Designing a minibinder against Sphingomonas Hsp15

The target is the ribosome-associated heat shock protein Hsp15 from Sphingomonas.

Target sequence: MAEATMRLDRFLWFARLAKTRTVAQELAATGRLRCDGRLVEKAAAAIRVGNVLTFAAHGRVRTVRVDALPPRRGPAPEARACYTDLTVGTEAPQVANVSQQDPID

Starting binder sequence: QYNEWEDLFNEEELRIFERMMDRMDEEIYERNKDKLERMYREYFRRIEEAESEEERERIEDEMEDRMFAIYDPPMEEEIRRRRAAARRRRQ

Predicted structure:
């Protein structure tokens, strides 16, 4: 079976990492997102499970690993199940404090 | 439009705004749950029946456009309201 892929901009929107579709498309198209360390310049770039995305959105730099490709923009718990937040640079490696931002979804 | 967010809000305002947007996302889903779930079932059936990658992509694009019509108008209206309030506070 071929490995499943999804458009980057669609993933950002369905996984609720971008709050609107317009922001998702801008993130994917304007050279502000890296996938596995490589700069992405096309909104239609394909991503797959295991890719690591680093991007700035809504005033914050986020790093997430893709854990699943959401088939729709469903409820928030479904969206949060599609990635692991790896944004360790904004938190201590063993965070024991109350969250300063939304580091886990 | 993206740059207007960063210029209008300080860090605390951005955190409050993000929580509000997350709450709105959930409320939009709950308000439209029956319609969205029915719509998803119809599109997923069509995707399973698609005979080519090109047909599947077309169907997925159509579904995305239908979802956009439900989610983005109320979100953009709330963003507009928050921008206006932030501009007043900065004056």

Every structure and every verdict on binding here comes from prediction, and none has been measured.

The first candidate puts methionine in place of Glu64 and tyrosine in place of Asp72, both in the binder's third helix. Glu64 forms salt bridges with target Arg10 and Arg21 and rests against Trp13, while Asp72 lies on target Thr20 and hydrogen-bonds to the Arg21 backbone. The candidate is expected to be a weaker binder than the starting design, which remains the incumbent. Met64 settles against target Arg10, Trp13 and Phe14, and Tyr72 only grazes Thr20. Greasy contact probably does not repay the lost polar bonds.

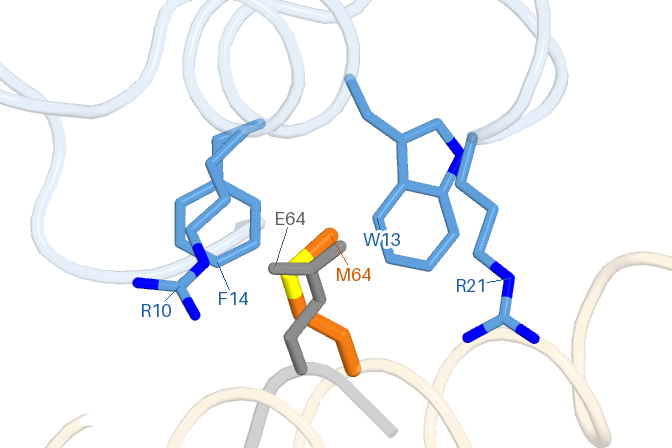
Methionine in place of Glu64 near target Arg10, Trp13, Phe14 and Arg21, with the old side chain gray, the new one orange and target residues blue. In every panel, a dashed line is a polar contact in that particular model; a bond that most other predictions lack is treated as absent in the text.

Next come tryptophan in place of Leu14, in the second helix, and valine in place of Phe68, in the third. Leu14 touches target Gly59, and Phe68 leans on target Arg21. A stronger binder is expected, and this becomes the incumbent. Trp14 extends to target His58, and Val68 meets both Trp13 and Arg21. The binder's Glu6 and Glu18 also gain hydrogen bonds around target His58, though Glu18 loses its salt bridge to Arg60. A closer fit at either site could explain the gain.

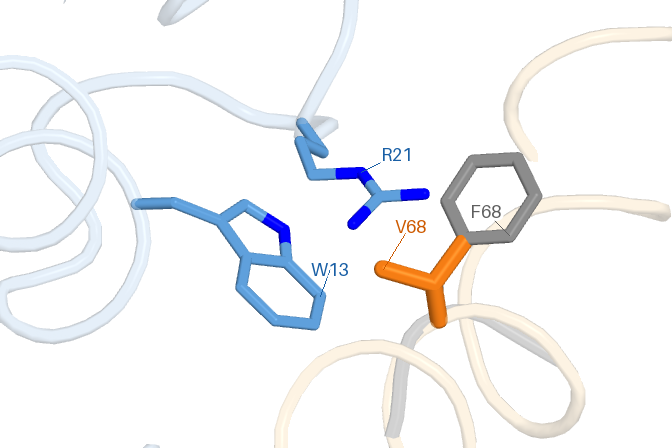
Valine in place of Phe68, with target Trp13 and Arg21.

Another candidate has valine in place of Glu11, which only brushes target Arg60 from the second helix, and phenylalanine in place of Glu76, whose third-helix side chain hydrogen-bonds to target Thr20 and Thr22. It is expected to be a much weaker binder. No reliable complex emerges, so its contacts cannot be read. Phenylalanine cannot hydrogen-bond to the threonine hydroxyls, which is one plausible cause.

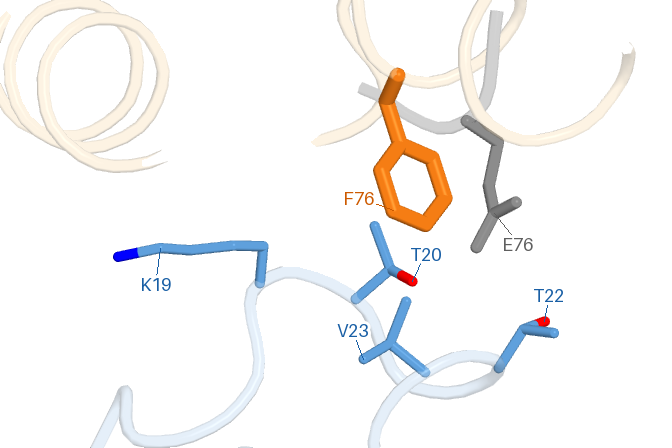
Phenylalanine in place of Glu76, overlaid on the earlier pose, with target Lys19, Thr20, Thr22 and Val23.

Leucine in place of Arg15, in the second helix, is paired with proline in place of Ile79, in the third. Arg15 has no lasting contact, and Ile79 skims target Thr20 and Val23. The pair is expected to make a far weaker binder. Leu15 scarcely reaches target Arg60, and Pro79 has no stable partner. The binder shifts, and its Glu6 and Asp72 lose their hydrogen bonds to the target backbone. Proline may be distorting the helix.

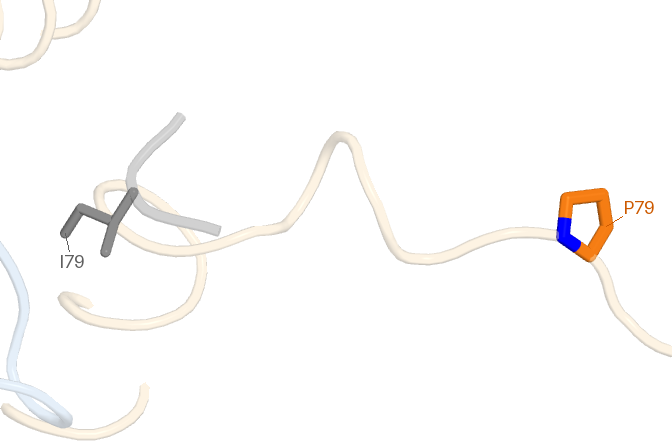
Proline in place of Ile79, with the earlier binder overlaid on the new pose.

The third helix then receives threonine in place of Glu64 and glycine in place of Glu76. The former glutamate bridges to target Arg10 and Arg21, and the latter bonds to target Thr20 and Thr22. Again the expectation is a much weaker binder. Thr64 hydrogen-bonds to Arg10 and touches Arg21, but both salt bridges go, as does the one from binder Asp65 to Arg21. Gly76 hardly meets Thr20. Lost charge pairing, lost hydrogen bonds and glycine's poor helix propensity may all contribute.

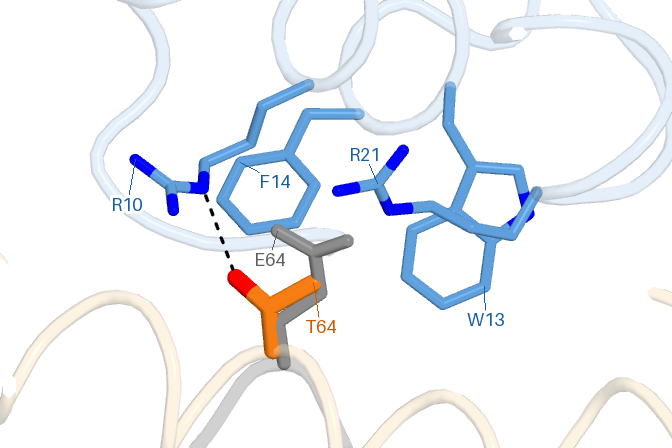
Threonine in place of Glu64, with target Arg10, Trp13, Phe14 and Arg21.

Glutamate in place of Tyr40, in the second helix, accompanies tyrosine in place of Asp72. Tyr40 lies against target Arg72 and bonds to the Arg73 backbone, and Asp72 holds target Thr20 and the Arg21 backbone. This candidate is expected to be a far weaker binder, and the prediction finds no dependable placement for it. Tyr72 still allowed docking earlier, so removing the ring at position 40 may add to the damage.

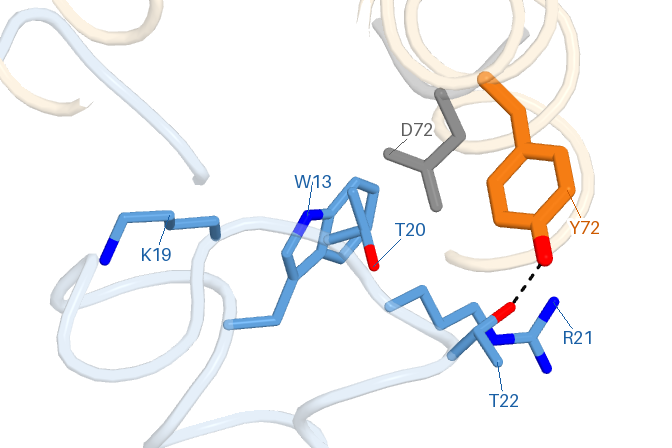
Tyrosine in place of Asp72, with target Trp13, Lys19, Thr20, Arg21 and Thr22.

A different pairing uses leucine in place of Tyr40 and glutamine in place of Met67. Tyr40 contacts target Arg72 and the Arg73 backbone, while Met67, in the third helix, nestles against target Trp13, Phe14 and Arg73. The result is expected to be a stronger binder and takes over as the incumbent. Leu40 still covers Arg72, and Gln67 stays on Trp13 while picking up a hydrogen bond to the Arg73 backbone. The two appear complementary, with glutamine supplying the bond that leucine cannot make.

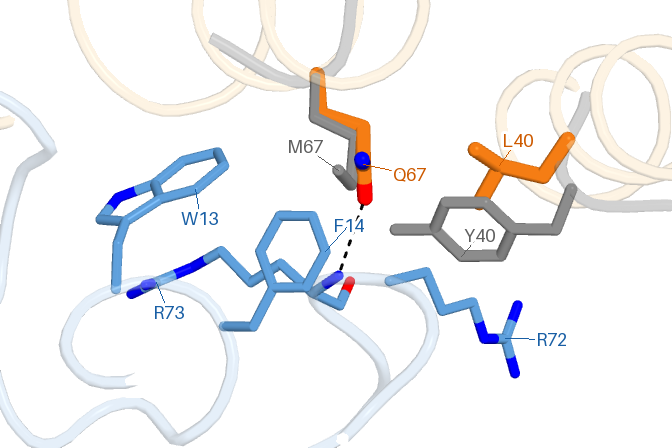
Glutamine in place of Met67 and leucine in place of Tyr40, with target Trp13, Phe14, Arg72 and Arg73.

The next candidate carries threonine in place of Asp25 and leucine in place of Glu60. Asp25, in the second helix, pairs with target Arg16 and Arg73, and Glu60, in the third, just reaches target Arg10. A much weaker binder is expected. The model yields no trustworthy arrangement. Removing two acids that face a positive surface is a possible reason, but their effects cannot be separated.

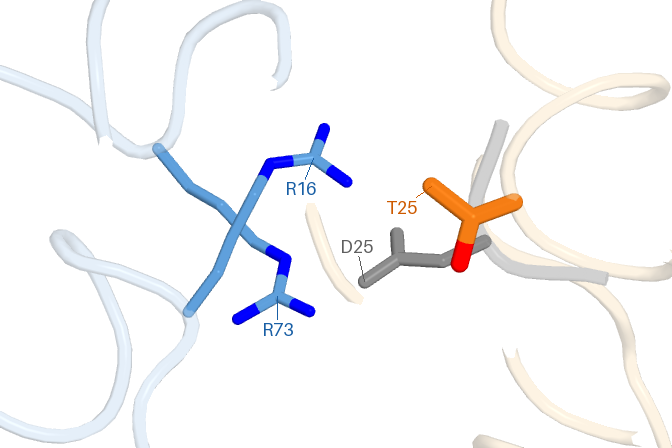
Threonine in place of Asp25, overlaid on the earlier pose, with target Arg16 and Arg73.

Within the second helix, valine in place of Asp22 goes with aspartate in place of Glu26. Asp22 forms a salt bridge with target Lys19, and Glu26 lightly touches target Arg16 and Ala76. This too is expected to be a far weaker binder, with no well-defined complex. Valine cannot pair with the lysine, which seems a likelier cause than shortening a marginal acid.

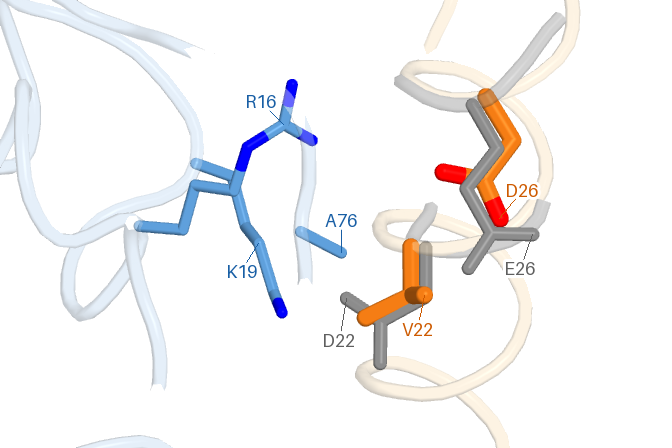
Aspartate in place of Glu26 and valine in place of Asp22, overlaid on the earlier pose, with target Arg16, Lys19 and Ala76.

The same helix takes aspartate in place of Glu11, which has no persistent contact, and tryptophan in place of Tyr29, which rests on target Pro75. The candidate is expected to be a stronger binder, and both replacements pass into the incumbent. Asp11 bridges to target Arg60, and Trp29 spans Arg72 and Pro75. Binder Glu18 leaves target His58 and Arg60 for Lys19, while binder Glu26 engages Arg16 and the Ala76 backbone. The broader ring probably suits this loop, though the new charge pairs may matter as well.

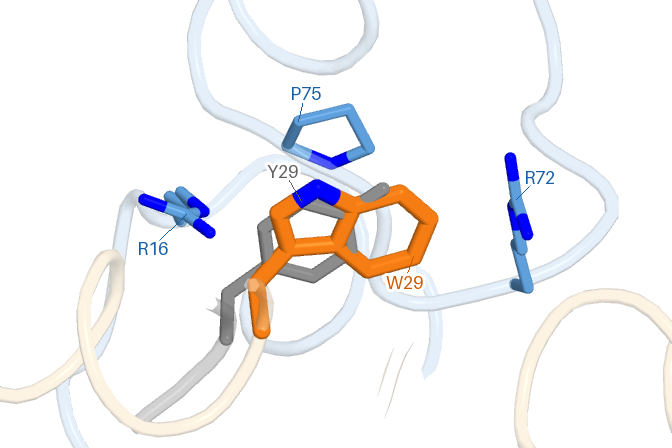
Tryptophan in place of Tyr29, with target Arg16, Arg72 and Pro75.

Threonine in place of Asp25 returns, now with asparagine in place of Asp61 in the third helix. Asp25 touches target Arg16 and bridges to Arg73, and Asp61 bridges to target Arg10. The candidate is expected to be about as strong a binder as the incumbent, which stays. Thr25 and Asn61 turn those salt bridges into hydrogen bonds to the same arginines. Neutral polar groups seem sufficient here, so Thr25 alone may not explain the earlier loss.

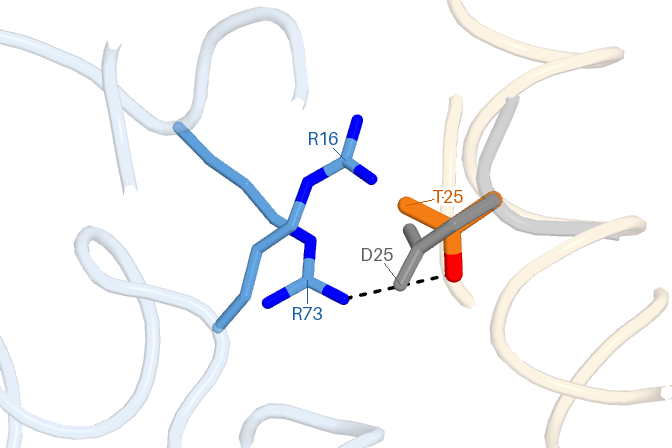
Threonine in place of Asp25, with target Arg16 and Arg73.

Isoleucine in place of Glu60 is combined with tyrosine in place of Glu76. Glu60 sits at the fringe of target Arg10, and Glu76 hydrogen-bonds to target Thr20. The prediction is a much weaker binder, for which no convincing complex appears. Glu76 has now been replaced in three unfavorable candidates, suggesting that its bond matters, although it never changes alone.

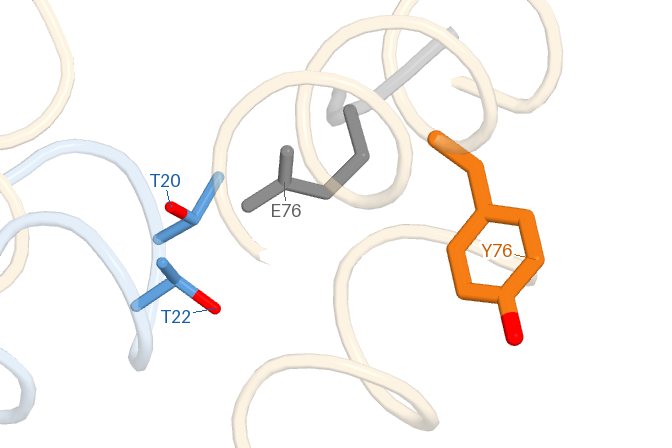
Tyrosine in place of Glu76, overlaid on the earlier pose, with target Thr20 and Thr22.

Asparagine in place of Glu26 joins asparagine in place of Asp61. Glu26 pairs with target Arg16 and bonds to the Ala76 backbone, while Asp61 pairs with target Arg10. This is expected to be neither a stronger nor a weaker binder, and the incumbent stands. The asparagines hydrogen-bond to Arg16 and Arg10 respectively, which apparently makes up for the missing charges.

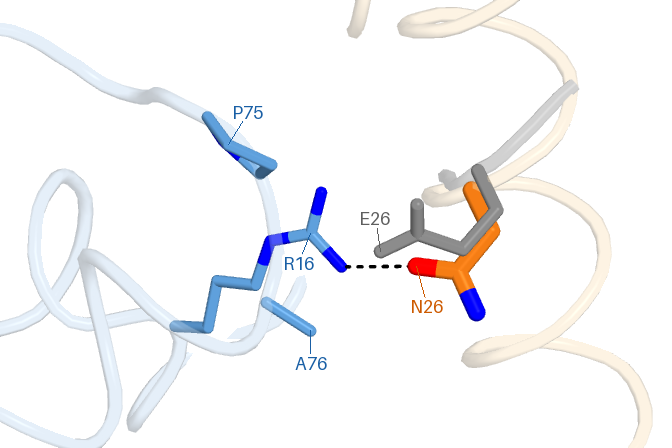
Asparagine in place of Glu26, with target Arg16, Pro75 and Ala76.

Another candidate has serine in place of Asp25 and aspartate in place of Tyr71. Asp25 meets target Arg16 and Arg73. Tyr71, in the third helix, lies against target Trp13 and Arg73 and bonds to the latter's backbone. A far weaker binder is expected, and its position on the target is unresolved. Since position 25 can tolerate threonine, losing the tyrosine's ring and reach is the more probable cause.

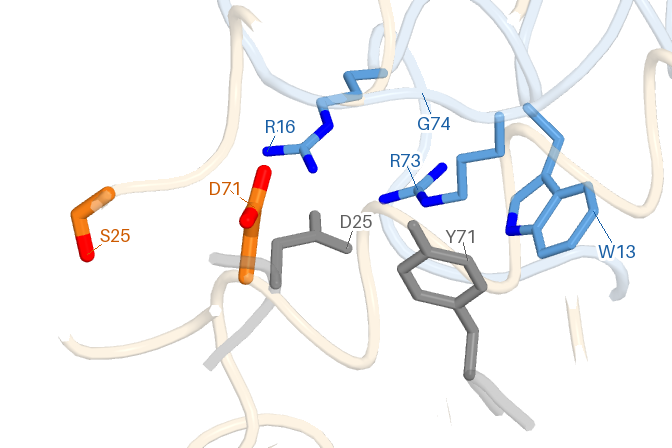
Aspartate in place of Tyr71 and serine in place of Asp25, overlaid on the earlier pose, with target Trp13, Arg16, Arg73 and Gly74.

Aspartate in place of Asn3, in the first helix, comes with leucine in place of Glu60. The old residues only graze target Arg32 and Arg10, respectively. The candidate is expected to be a weaker binder. Asp3 finds no regular partner, and Leu60 remains marginal. Binder Glu57 picks up target Arg10, but binder Glu18 and Glu26 lose their salt bridges. Contacts at the replaced sites do not explain the decline.

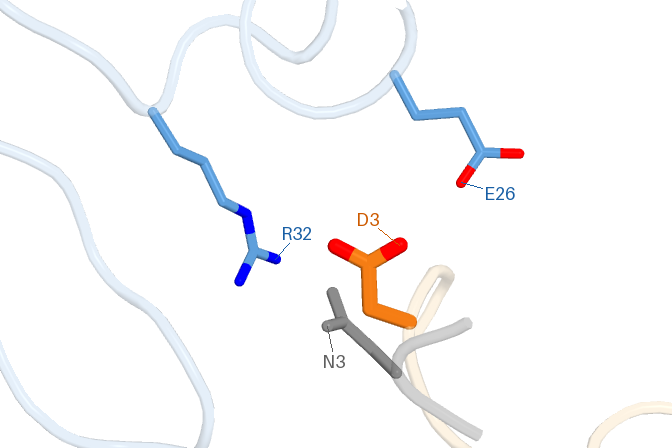
Aspartate in place of Asn3, with target Glu26 and Arg32.

Tryptophan in place of Leu36, in the second helix, is tried with serine in place of Asp72. Leu36 brushes target Arg72, and binder Asp72 hydrogen-bonds to target Trp13 and the Arg21 backbone while touching Thr20. Together they are expected to give a much weaker binder. Trp36 makes a hydrogen bond through its backbone to target Arg72, but Ser72 loses its hold on the target. Like tyrosine, serine seems unable to reproduce the aspartate's bonds.

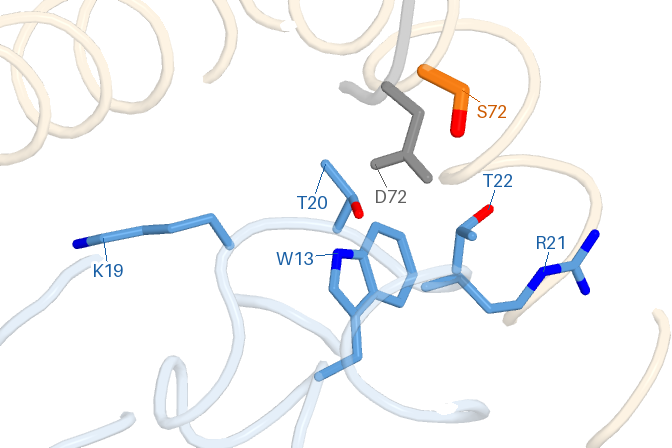
Serine in place of Asp72, with target Trp13, Lys19, Thr20, Arg21 and Thr22.

The second helix next takes tryptophan in place of Glu37 and aspartate in place of Leu40. Glu37 bridges to target Arg72, and Leu40 covers target Pro71 and Arg72. This is expected to be a far weaker binder. Trp37 leans on Arg72 and Asp40 takes over the salt bridge, but position 40 no longer touches Pro71, and binder Glu26 loses its bonds. Together with the glutamate result, this suggests that position 40 needs a hydrophobic side chain.

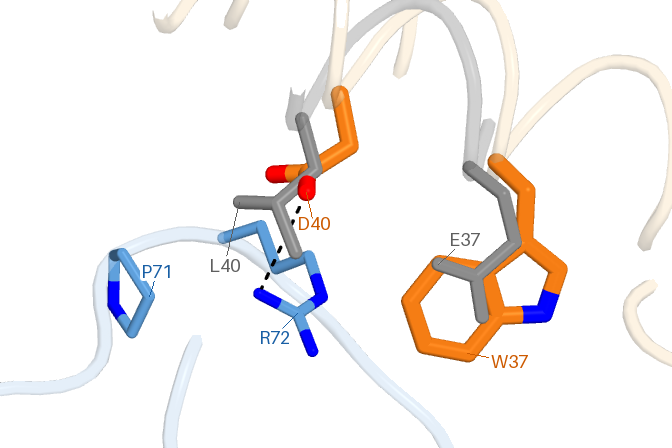
Aspartate in place of Leu40 and tryptophan in place of Glu37, with target Pro71 and Arg72.

Glutamate in place of Asn3 is paired with arginine in place of Glu42, in the second helix. Asn3 skims target Arg32, and Glu42 has no lasting contact. A weaker binder is expected. Neither new residue engages the target, and the salt bridges of binder Asp11 and Glu26 disappear, though binder Glu60 gains one. The contacts offer no direct explanation.

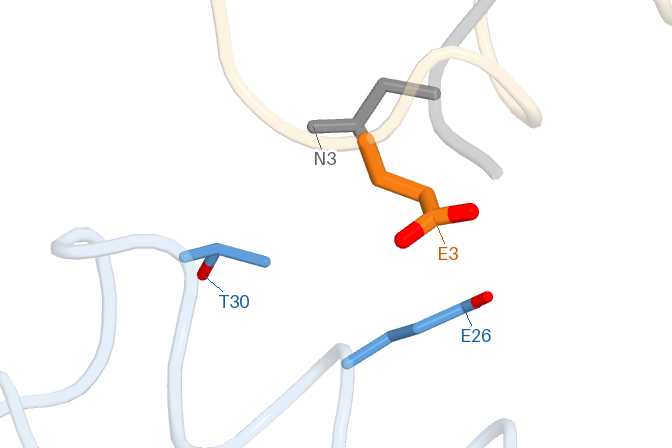
Glutamate in place of Asn3, with the earlier binder overlaid on the new pose, beside target Glu26 and Thr30.

The best design overall is the incumbent carrying Asp11, Trp14, Trp29, Leu40, Gln67 and Val68. It is expected to be a much stronger binder than the starting design, and its interface is predicted with confidence.

Final binder sequence: QYNEWEDLFNDEEWRIFERMMDRMDEEIWERNKDKLERMLREYFRRIEEAESEEERERIEDEMEDRQVAIYDPPMEEEIRRRRAAARRRRQ

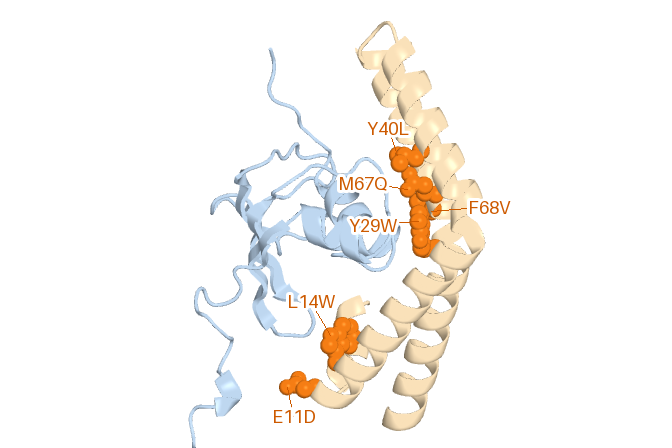
The whole final complex, with the target pale blue, the binder pale orange and side chains that differ from the start as orange spheres.

The predictions favor an acidic binder face across the second and third helices, matching the target's arginines and Lys19. Binder Glu64 pairs with target Arg10 and Arg21, Asp22 with Lys19, and Glu37 with Arg72, while binder Asp72 and Glu76 hydrogen-bond around target Trp13, Thr20 and Arg21. Every candidate that replaces one of these is expected to be weaker, although replacements always come in pairs. Binder positions 25, 26 and 61 can accept neutral side chains that still hydrogen-bond to their arginines.

Among the acids, the predictions favor fitted packing: binder Trp14 on target His58, binder Trp29 and Leu40 on the target loop from Pro71 to Pro75, and binder Gln67, Val68 and Tyr71 around target Trp13, with Gln67 and Tyr71 also bonding to the Arg73 backbone. They disfavor acids at binder positions 40 and 71, hydrophobic residues at position 60, aromatic residues at 72 and 76, and proline or glycine in the third helix.